The target was DNA-binding protein HU from Paracoccaceae: MATYSKTQLIDDLAAELGFAKPSTKEMVDALFAKIAAKTEAGDKVNIAGFGRFDMRERSARMGRNPATGEAIQIAASRSIGFKASKGKA

The starting design was a 69-residue minibinder: SIEELVDAGVEAVLSANSLEEAEEKLAEFLEKFGKSQGTKKKSKSSKKRRRLLKKFAKKIFKALAAEFQ

Predicted complex (target, then binder):
């Protein structure tokens, strides 16, 4: 099952709408960066009827290497997540 | 500037109250971006172009979701 990537979007915009590819890449990069920046700032980033973006945080924790039994530290992480809207008719 | 155009487009999309409105705002943004490139408009009917812009508004949302899922 294929997903639709930012690179494919840029290529399709240039091919089908006649946009110049370098400026299209700049625009798409800026658009995605703006969504990311707002989400990282803690703003509510919700697209009505489609979904919302929020920060996902995981604390550092200890795990175990199953091959050796040795304790390993799993680093804390922060990433942006997307959650689709529910309840569309 | 492209940054200013993107800022305004994102604000318009996030202020929309329905998916249809959000898609319309993003299509409007794409039209403004196309004009800002100084490209001479050619050949396609307004109706066909509007459909194409709305198609790409949907694709942008899909690509955003895929980027951050």
């Amino acid at each position: 099952m294929a997903t639709y990537s930012k690179t494919q979007l840029i290529d399709d915009l240039a091919a089908e709408l006649g946009f110049a590819k370098p400026s299209t890449k700049e625009m798409v990069d800026a658009l995605f960066a703006k969504i990311a920046a707002k989400t990282e700032a803690g703003d509510k980033v919700n697209i009505a009827g489609f979904g919302r973006f929020d920060m996902r945080e995981r604390s550092a924790r200890m795990g175990r290497n199953p091959a050796t039994g040795e304790a390993i530290q799993i680093a804390a992480s922060r990433s942006i997540g997307f959650k689709a809207s529910k309840g569309k008719a | 500037s492209i940054e200013e155009l993107v800022d305004a487009g994102v604000e318009a999309v996030l202020s929309a109250n329905s998916l249809e409105e959000a898609e319309e705002k993003l299509a409007e943004f794409l039209e403004k971006f196309g004009k800002s490139q100084g490209t001479k408009k050619k050949s396609k009917s307004s109706k066909k172009r509007r459909r194409l812009l709305k198609k790409f508004a949907k694709k942008i949302f899909k690509a955003l979701a895929a980027e951050f899922q």

The site combined a helical surface of the target, including Leu13, Leu17, Met27 and Phe32, with strand residues such as Ile47, Phe50 and Phe82. All three binder helices contacted it. Every structure and every change in binding described here came from computation, not measurement.

Each mutant was made from the working design, the best at that point, and compared with it. Mutated positions belong to the binder, and their contact partners to the target.

## Mutant 1

This mutant had asparagine in place of Leu19, histidine in place of Phe56 and glycine in place of Ala63. Leu19 had formed a backbone hydrogen bond with target Ala48, Phe56 had covered Asp12, Leu13, Glu16 and Leu17, and Ala63 had touched Tyr4, Leu9 and Phe32.

Upon mutation, the complex was predicted to form about as readily, and the starting design was kept. Asn19 preserved the backbone bond and His56 hydrogen-bonded to target Glu16, perhaps offsetting the sparser packing of Gly63.

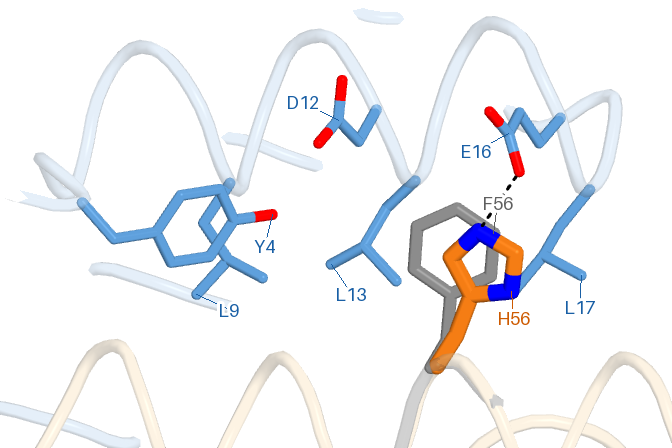
Histidine (orange) in place of Phe56 (gray), with target residues including Leu13, Glu16 and Leu17 (blue). These views use one predicted model apiece and draw its polar contacts as dashes; some don't hold up in repeat predictions, and the text doesn't count them.

## Mutant 2

Tyrosine was put in place of Asp7, glutamine in place of Phe33 and leucine in place of Lys59. Asp7 had formed a salt bridge with target Lys34, Phe33 had lain against Phe19, Ser23, Thr24 and Met27, and Lys59 against Tyr4.

Relative to the working design, the mutations seemed to strongly disfavor modelled complex formation. No reliable binding arrangement emerged. Removing both a salt bridge and a well-packed ring was a plausible cause.

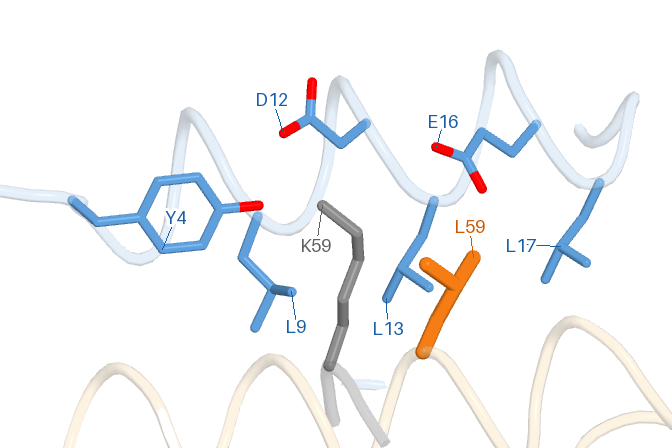
Leucine in place of Lys59, with target Tyr4, Asp12 and Glu16.

## Mutant 3

The mutations were lysine in place of Leu19, tyrosine in place of Lys59 and serine in place of Leu64. Leu19 had contacted target Ala48 and Gly49, Lys59 had met Tyr4, and Leu64 had nestled among Phe32, Ile35 and Phe53.

Together they greatly weakened predicted binding. Tyr59 still reached target Tyr4, but Lys19 lost the backbone bond and the small, polar Ser64 retained only Phe32. Either loss could have been responsible.

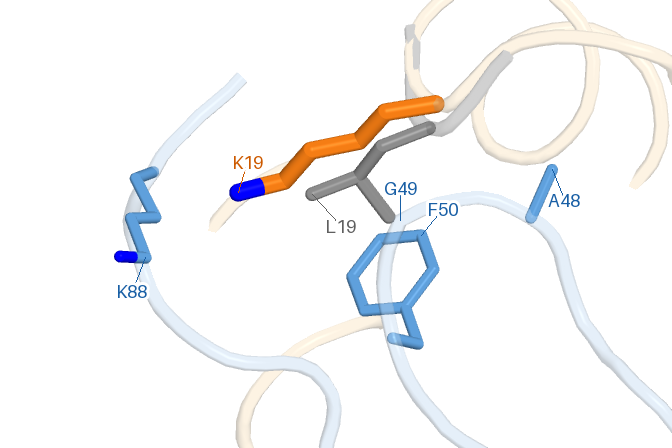
Lysine in place of Leu19, with target Ala48, Gly49 and Phe50.

## Mutant 4

Methionine stood in place of both Leu19 and Phe56, and lysine in place of Ala63. The old residues had adjoined target Ala48, Leu13 and Phe32, respectively.

For this binder, the set was computed to be roughly binding-neutral and was not retained. Both methionines preserved their predecessors' contacts, and Lys63 hydrogen-bonded to the backbone of target Tyr4. Flexible hydrophobic chains apparently sufficed at positions 19 and 56.

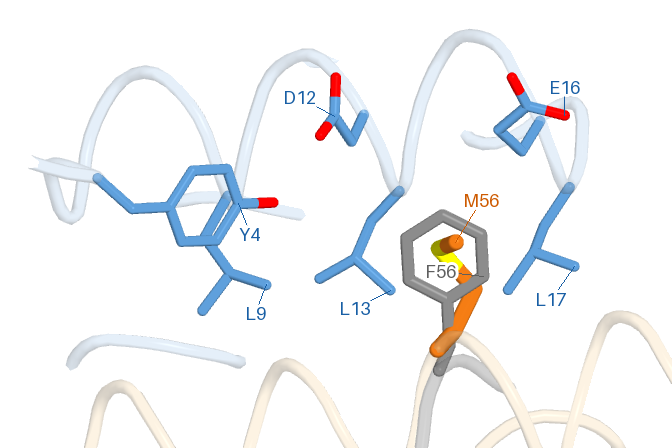
Methionine in place of Phe56, with target Asp12, Leu13, Glu16 and Leu17.

## Mutant 5

Helix 3 received lysine in place of Phe56, isoleucine in place of Lys59 and leucine in place of Ala63. Phe56 had spanned target Asp12 to Leu17, and the other two had touched Tyr4.

Upon these changes, the modelled complex formed about as readily, leaving the working design in place. Ile59 and Leu63 still touched target Tyr4. Lys56 formed salt bridges with Asp12 and Glu16, possibly compensating for the missing ring.

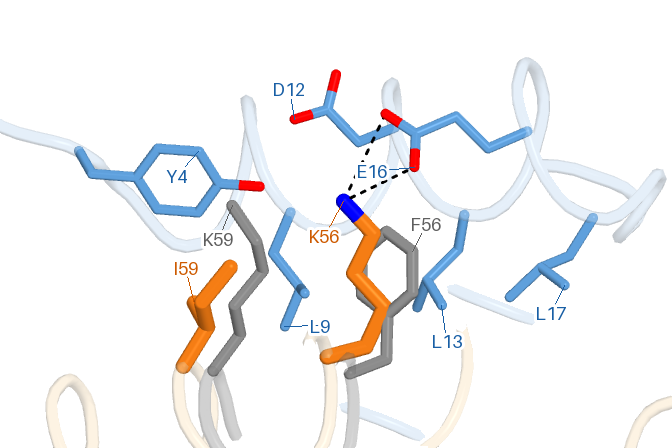
Lysine in place of Phe56 and isoleucine in place of Lys59, with target Tyr4, Asp12 and Glu16.

## Mutant 6

This mutant carried proline in place of Ile2, phenylalanine in place of Leu5 and asparagine in place of Ala66. Ile2 had rested on target Glu26 and Met27, Leu5 had lacked a consistent partner, and Ala66 had grazed Thr3 and Tyr4.

Relative to the working design, the mutations seemed to favor predicted complex formation, and all three were carried forward. Asn66 packed against target Thr3 and hydrogen-bonded to the Tyr4 backbone. Neither Pro2 nor Phe5 made lasting contact, so that bond offered a likely explanation, although it was not tested alone.

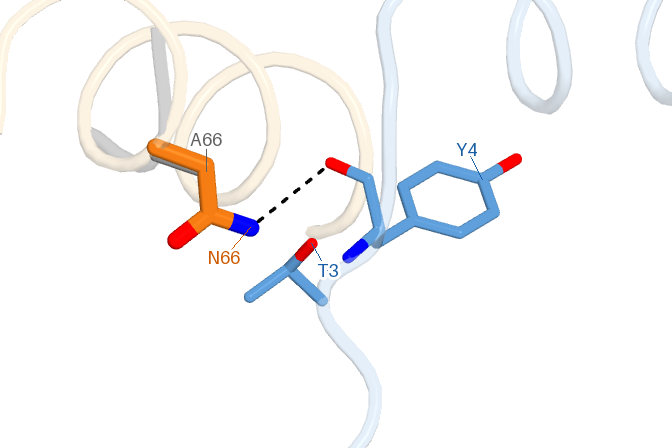
Asparagine in place of Ala66, with target Thr3 and Tyr4.

## Mutant 7

Tyrosine went in place of Glu11, aspartate in place of Leu19 and leucine in place of Asn66. Glu11 had paired with target Lys38, while Leu19 and Asn66 had bonded to the backbones of Ala48 and Tyr4.

The mutations sharply weakened computed binding. Asp19 and Leu66 still touched the target, but the salt bridge and both hydrogen bonds disappeared, which probably explained the decline.

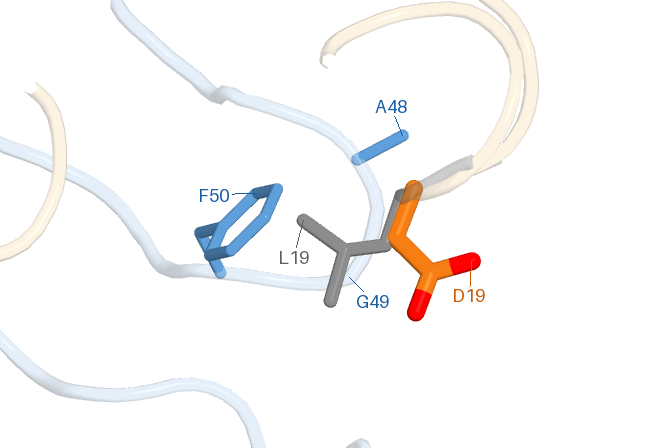
Aspartate in place of Leu19, with target Ala48, Gly49 and Phe50.

## Mutant 8

The mutations were aspartate in place of Asn17, asparagine in place of Lys41 and arginine in place of Lys62. Asn17 had brushed target Ala48, Lys41 had made no persistent contact, and Lys62 had leaned on Tyr4.

For this binder, they were predicted to be essentially binding-neutral and were not kept. Arg62 also leaned on target Tyr4, and both loop positions remained peripheral, presumably leaving little to change.

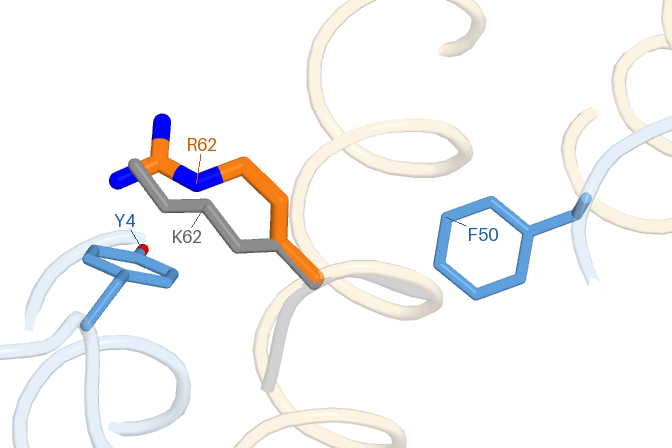
Arginine in place of Lys62, with target Tyr4 and Phe50.

## Mutant 9

This mutant had tyrosine in place of Asp7, asparagine in place of Gln37 and valine in place of Lys59. Asp7 and Lys59 had formed salt bridges with target Lys34 and Asp12, and Gln37 had hydrogen-bonded to Ala20 and Ser23.

Upon mutation, the complex was expected to form far less readily, and the binder could not be placed with confidence. Because isoleucine had been tolerated at position 59, suspicion fell on Tyr7, shared with mutant 2.

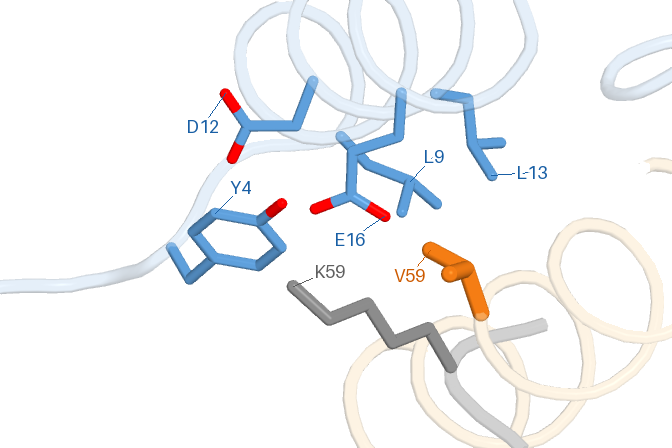
Valine in place of Lys59, with target Tyr4, Asp12 and Glu16.

## Mutant 10

Glutamate was put in place of Lys41, methionine in place of Phe56 and tyrosine in place of Leu64. Lys41 had lacked a steady partner, Phe56 had covered target Leu13 and Leu17, and Leu64 had met Phe32, Ile35 and Phe53.

Relative to the working design, the set seemed to disfavor modelled complex formation. Met56 and Tyr64 kept the old contacts, and Tyr64 added a hydrogen bond to the target Leu31 backbone. Met56 had been tolerated before, so the bulkier, more polar tyrosine may have fitted poorly.

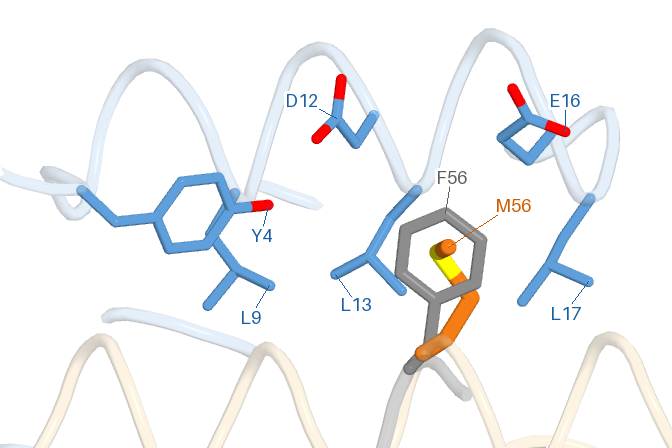
Methionine in place of Phe56, with target Leu9, Leu13 and Leu17.

## Mutant 11

Alanine stood in place of Val10, methionine in place of Leu26 and arginine in place of Lys62. Val10 had touched target Lys34 and Lys62 had touched Tyr4, whereas Leu26 had made no stable contact.

The mutations left predicted binding about unchanged and were set aside. Ala10 only skimmed the target, but Met26 reached Leu31, perhaps trading one small contact for another.

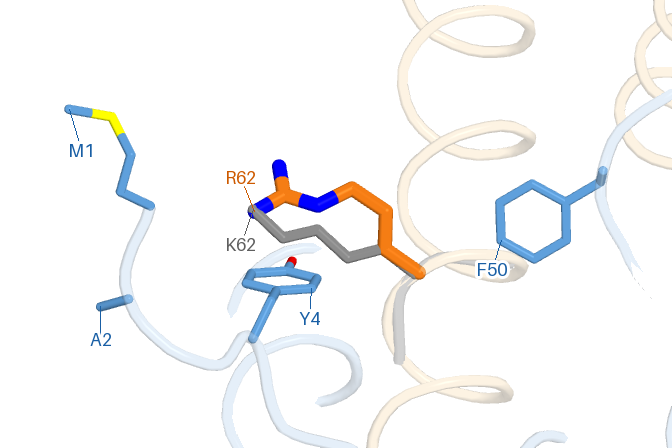
Arginine in place of Lys62, with target Met1, Ala2, Tyr4 and Phe50.

## Mutant 12

Tyrosine went in place of both Gln37 and Arg49, and methionine in place of Ala65. Gln37 had bonded to target Ala20 and Ser23, Arg49 had grazed Leu17 and Phe19, and Ala65 had touched Phe50 and Phe82.

For this binder, the combination was modelled as nearly binding-neutral and was not adopted. Met65 kept the same partners. Tyr37 lost both hydrogen bonds, a cost possibly balanced by Tyr49 settling against target Leu17.

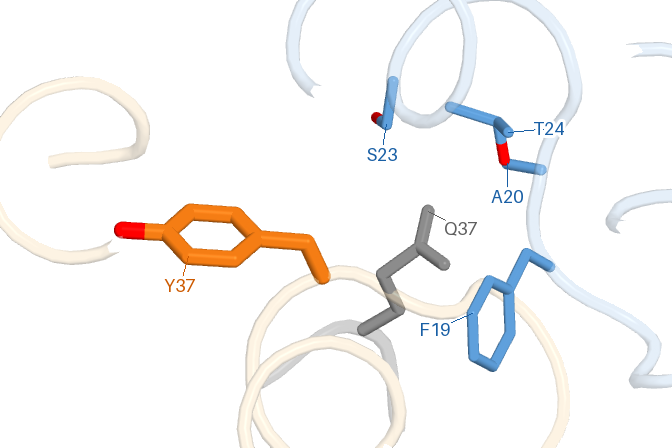
Tyrosine in place of Gln37, with target Phe19, Ala20 and Ser23.

## Mutant 13

The mutations were alanine in place of Val13, asparagine in place of Phe56 and valine in place of Ala63. Val13 had brushed target Ile47, Phe56 had spanned Asp12 to Leu17, and Ala63 had met Leu9 and Phe32.

Upon these changes, the predicted complex formed less readily. Asn56 hydrogen-bonded to target Glu16 but offered less nonpolar surface. Val63 gained contacts, while the binder's Asn66 lost its bond to Tyr4. Either deficit might have mattered.

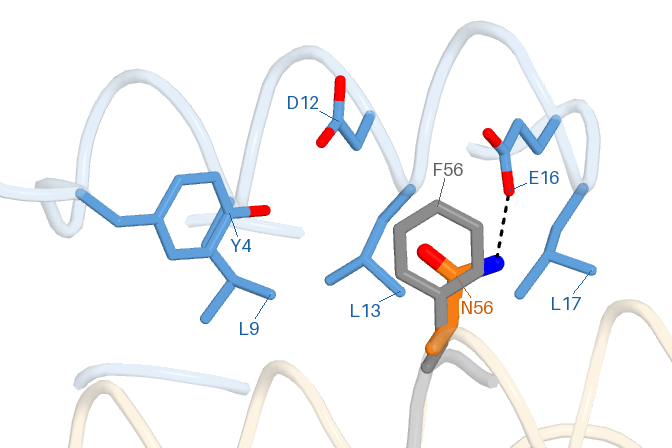
Asparagine in place of Phe56, with target Leu13, Glu16 and Leu17.

## Mutant 14

This mutant carried aspartate in place of Glu28, tryptophan in place of Arg49 and methionine in place of Phe56. Glu28 had lacked a regular partner, Arg49 had scarcely reached target Leu17 and Phe19, and Phe56 had covered Asp12, Leu13, Glu16 and Leu17.

Relative to the working design, the mutations seemed to favor computed complex formation, and all three were carried forward. Trp49 lay against target Leu17, Met56 kept all the old partners, and Asp28 made no lasting contact. Met56 had appeared earlier without a gain, which suggested a role for the broad tryptophan ring but did not isolate it.

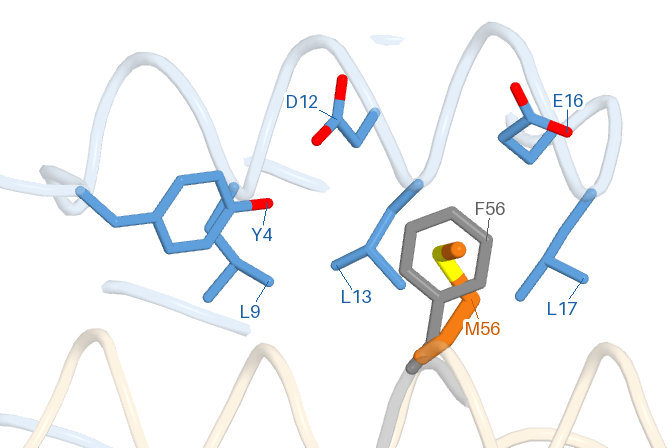
Methionine in place of Phe56, with target Asp12, Leu13, Glu16 and Leu17.

## Mutant 15

Leucine was put in place of Phe33, arginine in place of Gly34 and methionine in place of Lys62. Phe33 had contacted target Phe19, Ser23, Thr24 and Met27, Gly34 had grazed Phe19, and Lys62 had touched Tyr4.

The mutations weakened predicted binding. Arg34 met target Phe19 and Met62 kept Tyr4, but Leu33 no longer reached Ser23 or Thr24, and the binder's Gln37 lost its bond to Ser23. Leucine probably covered this patch less fully than the ring had.

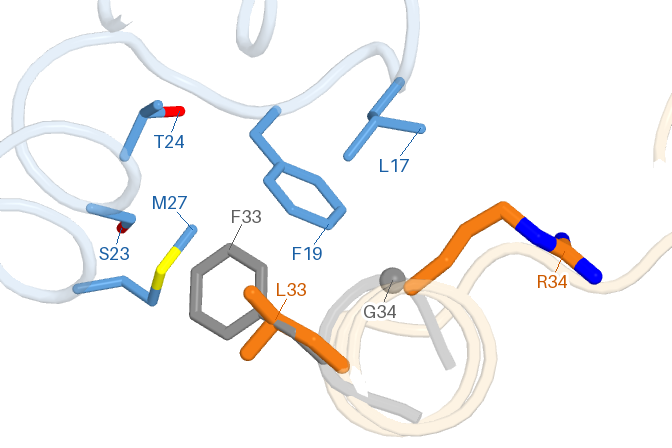
Leucine in place of Phe33 and arginine in place of Gly34, with target Phe19, Ser23, Thr24 and Met27.

## Mutant 16

Valine stood in place of Asp7, aspartate in place of Leu19 and asparagine in place of Phe61. Asp7 had paired with target Lys34, Leu19 had bonded to Ala48, and Phe61 had rested on Ile47 and Phe50.

For this binder, the set was predicted to hinder binding severely, and no dependable model of the complex emerged. Losing a salt bridge and two hydrophobic side chains at once was a plausible cause.

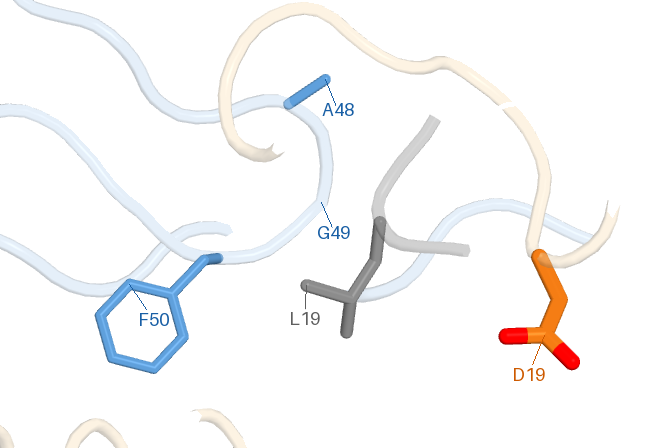
Aspartate in place of Leu19, overlaid on the working design's pose, with target Ala48, Gly49 and Phe50.

## The resulting design

Mutant 14 was the best overall: SPEEFVDAGVEAVLSANSLEEAEEKLADFLEKFGKSQGTKKKSKSSKKWRRLLKKMAKKIFKALANEFQ

It differed from the start by Pro2, Phe5, Asp28, Trp49, Met56 and Asn66, and was predicted to bind better, through a confidently modelled interface.

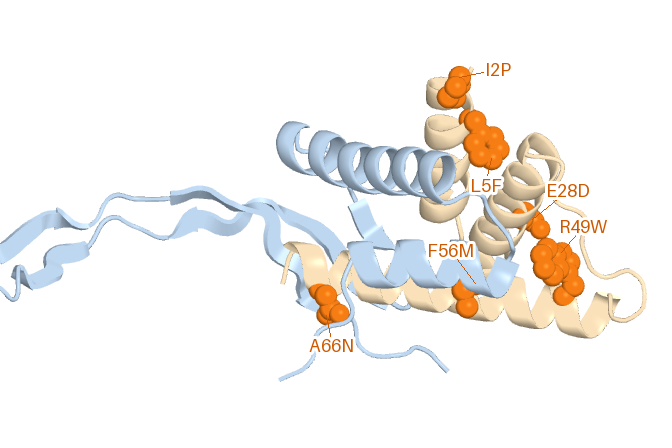
The final complex, with the target pale blue, the binder pale orange and the mutated side chains as orange spheres.

The predictions favored a hydrophobic interface, with an aromatic ring at binder position 33 against target Phe19 and Met27, and leucine at 64 among Phe32, Ile35 and Phe53. The binder's Phe61 and Phe68 covered the target's strands, although Phe68 was never varied. Tryptophan at 49 and methionine at 56 together appeared to suit the surface around target Leu17, and position 56 also accepted phenylalanine, histidine or lysine.

Around this core, the favored designs paired Asp7 and Glu11 with target Lys34 and Lys38, bonded Asn66 to the target Tyr4 backbone, and kept an uncharged residue at 19 bonded to target Ala48. Although no mutation was tested alone, the predictions argued against removing the acid at 7, placing a charge at 19, giving up the ring at 33, or using serine or tyrosine at 64.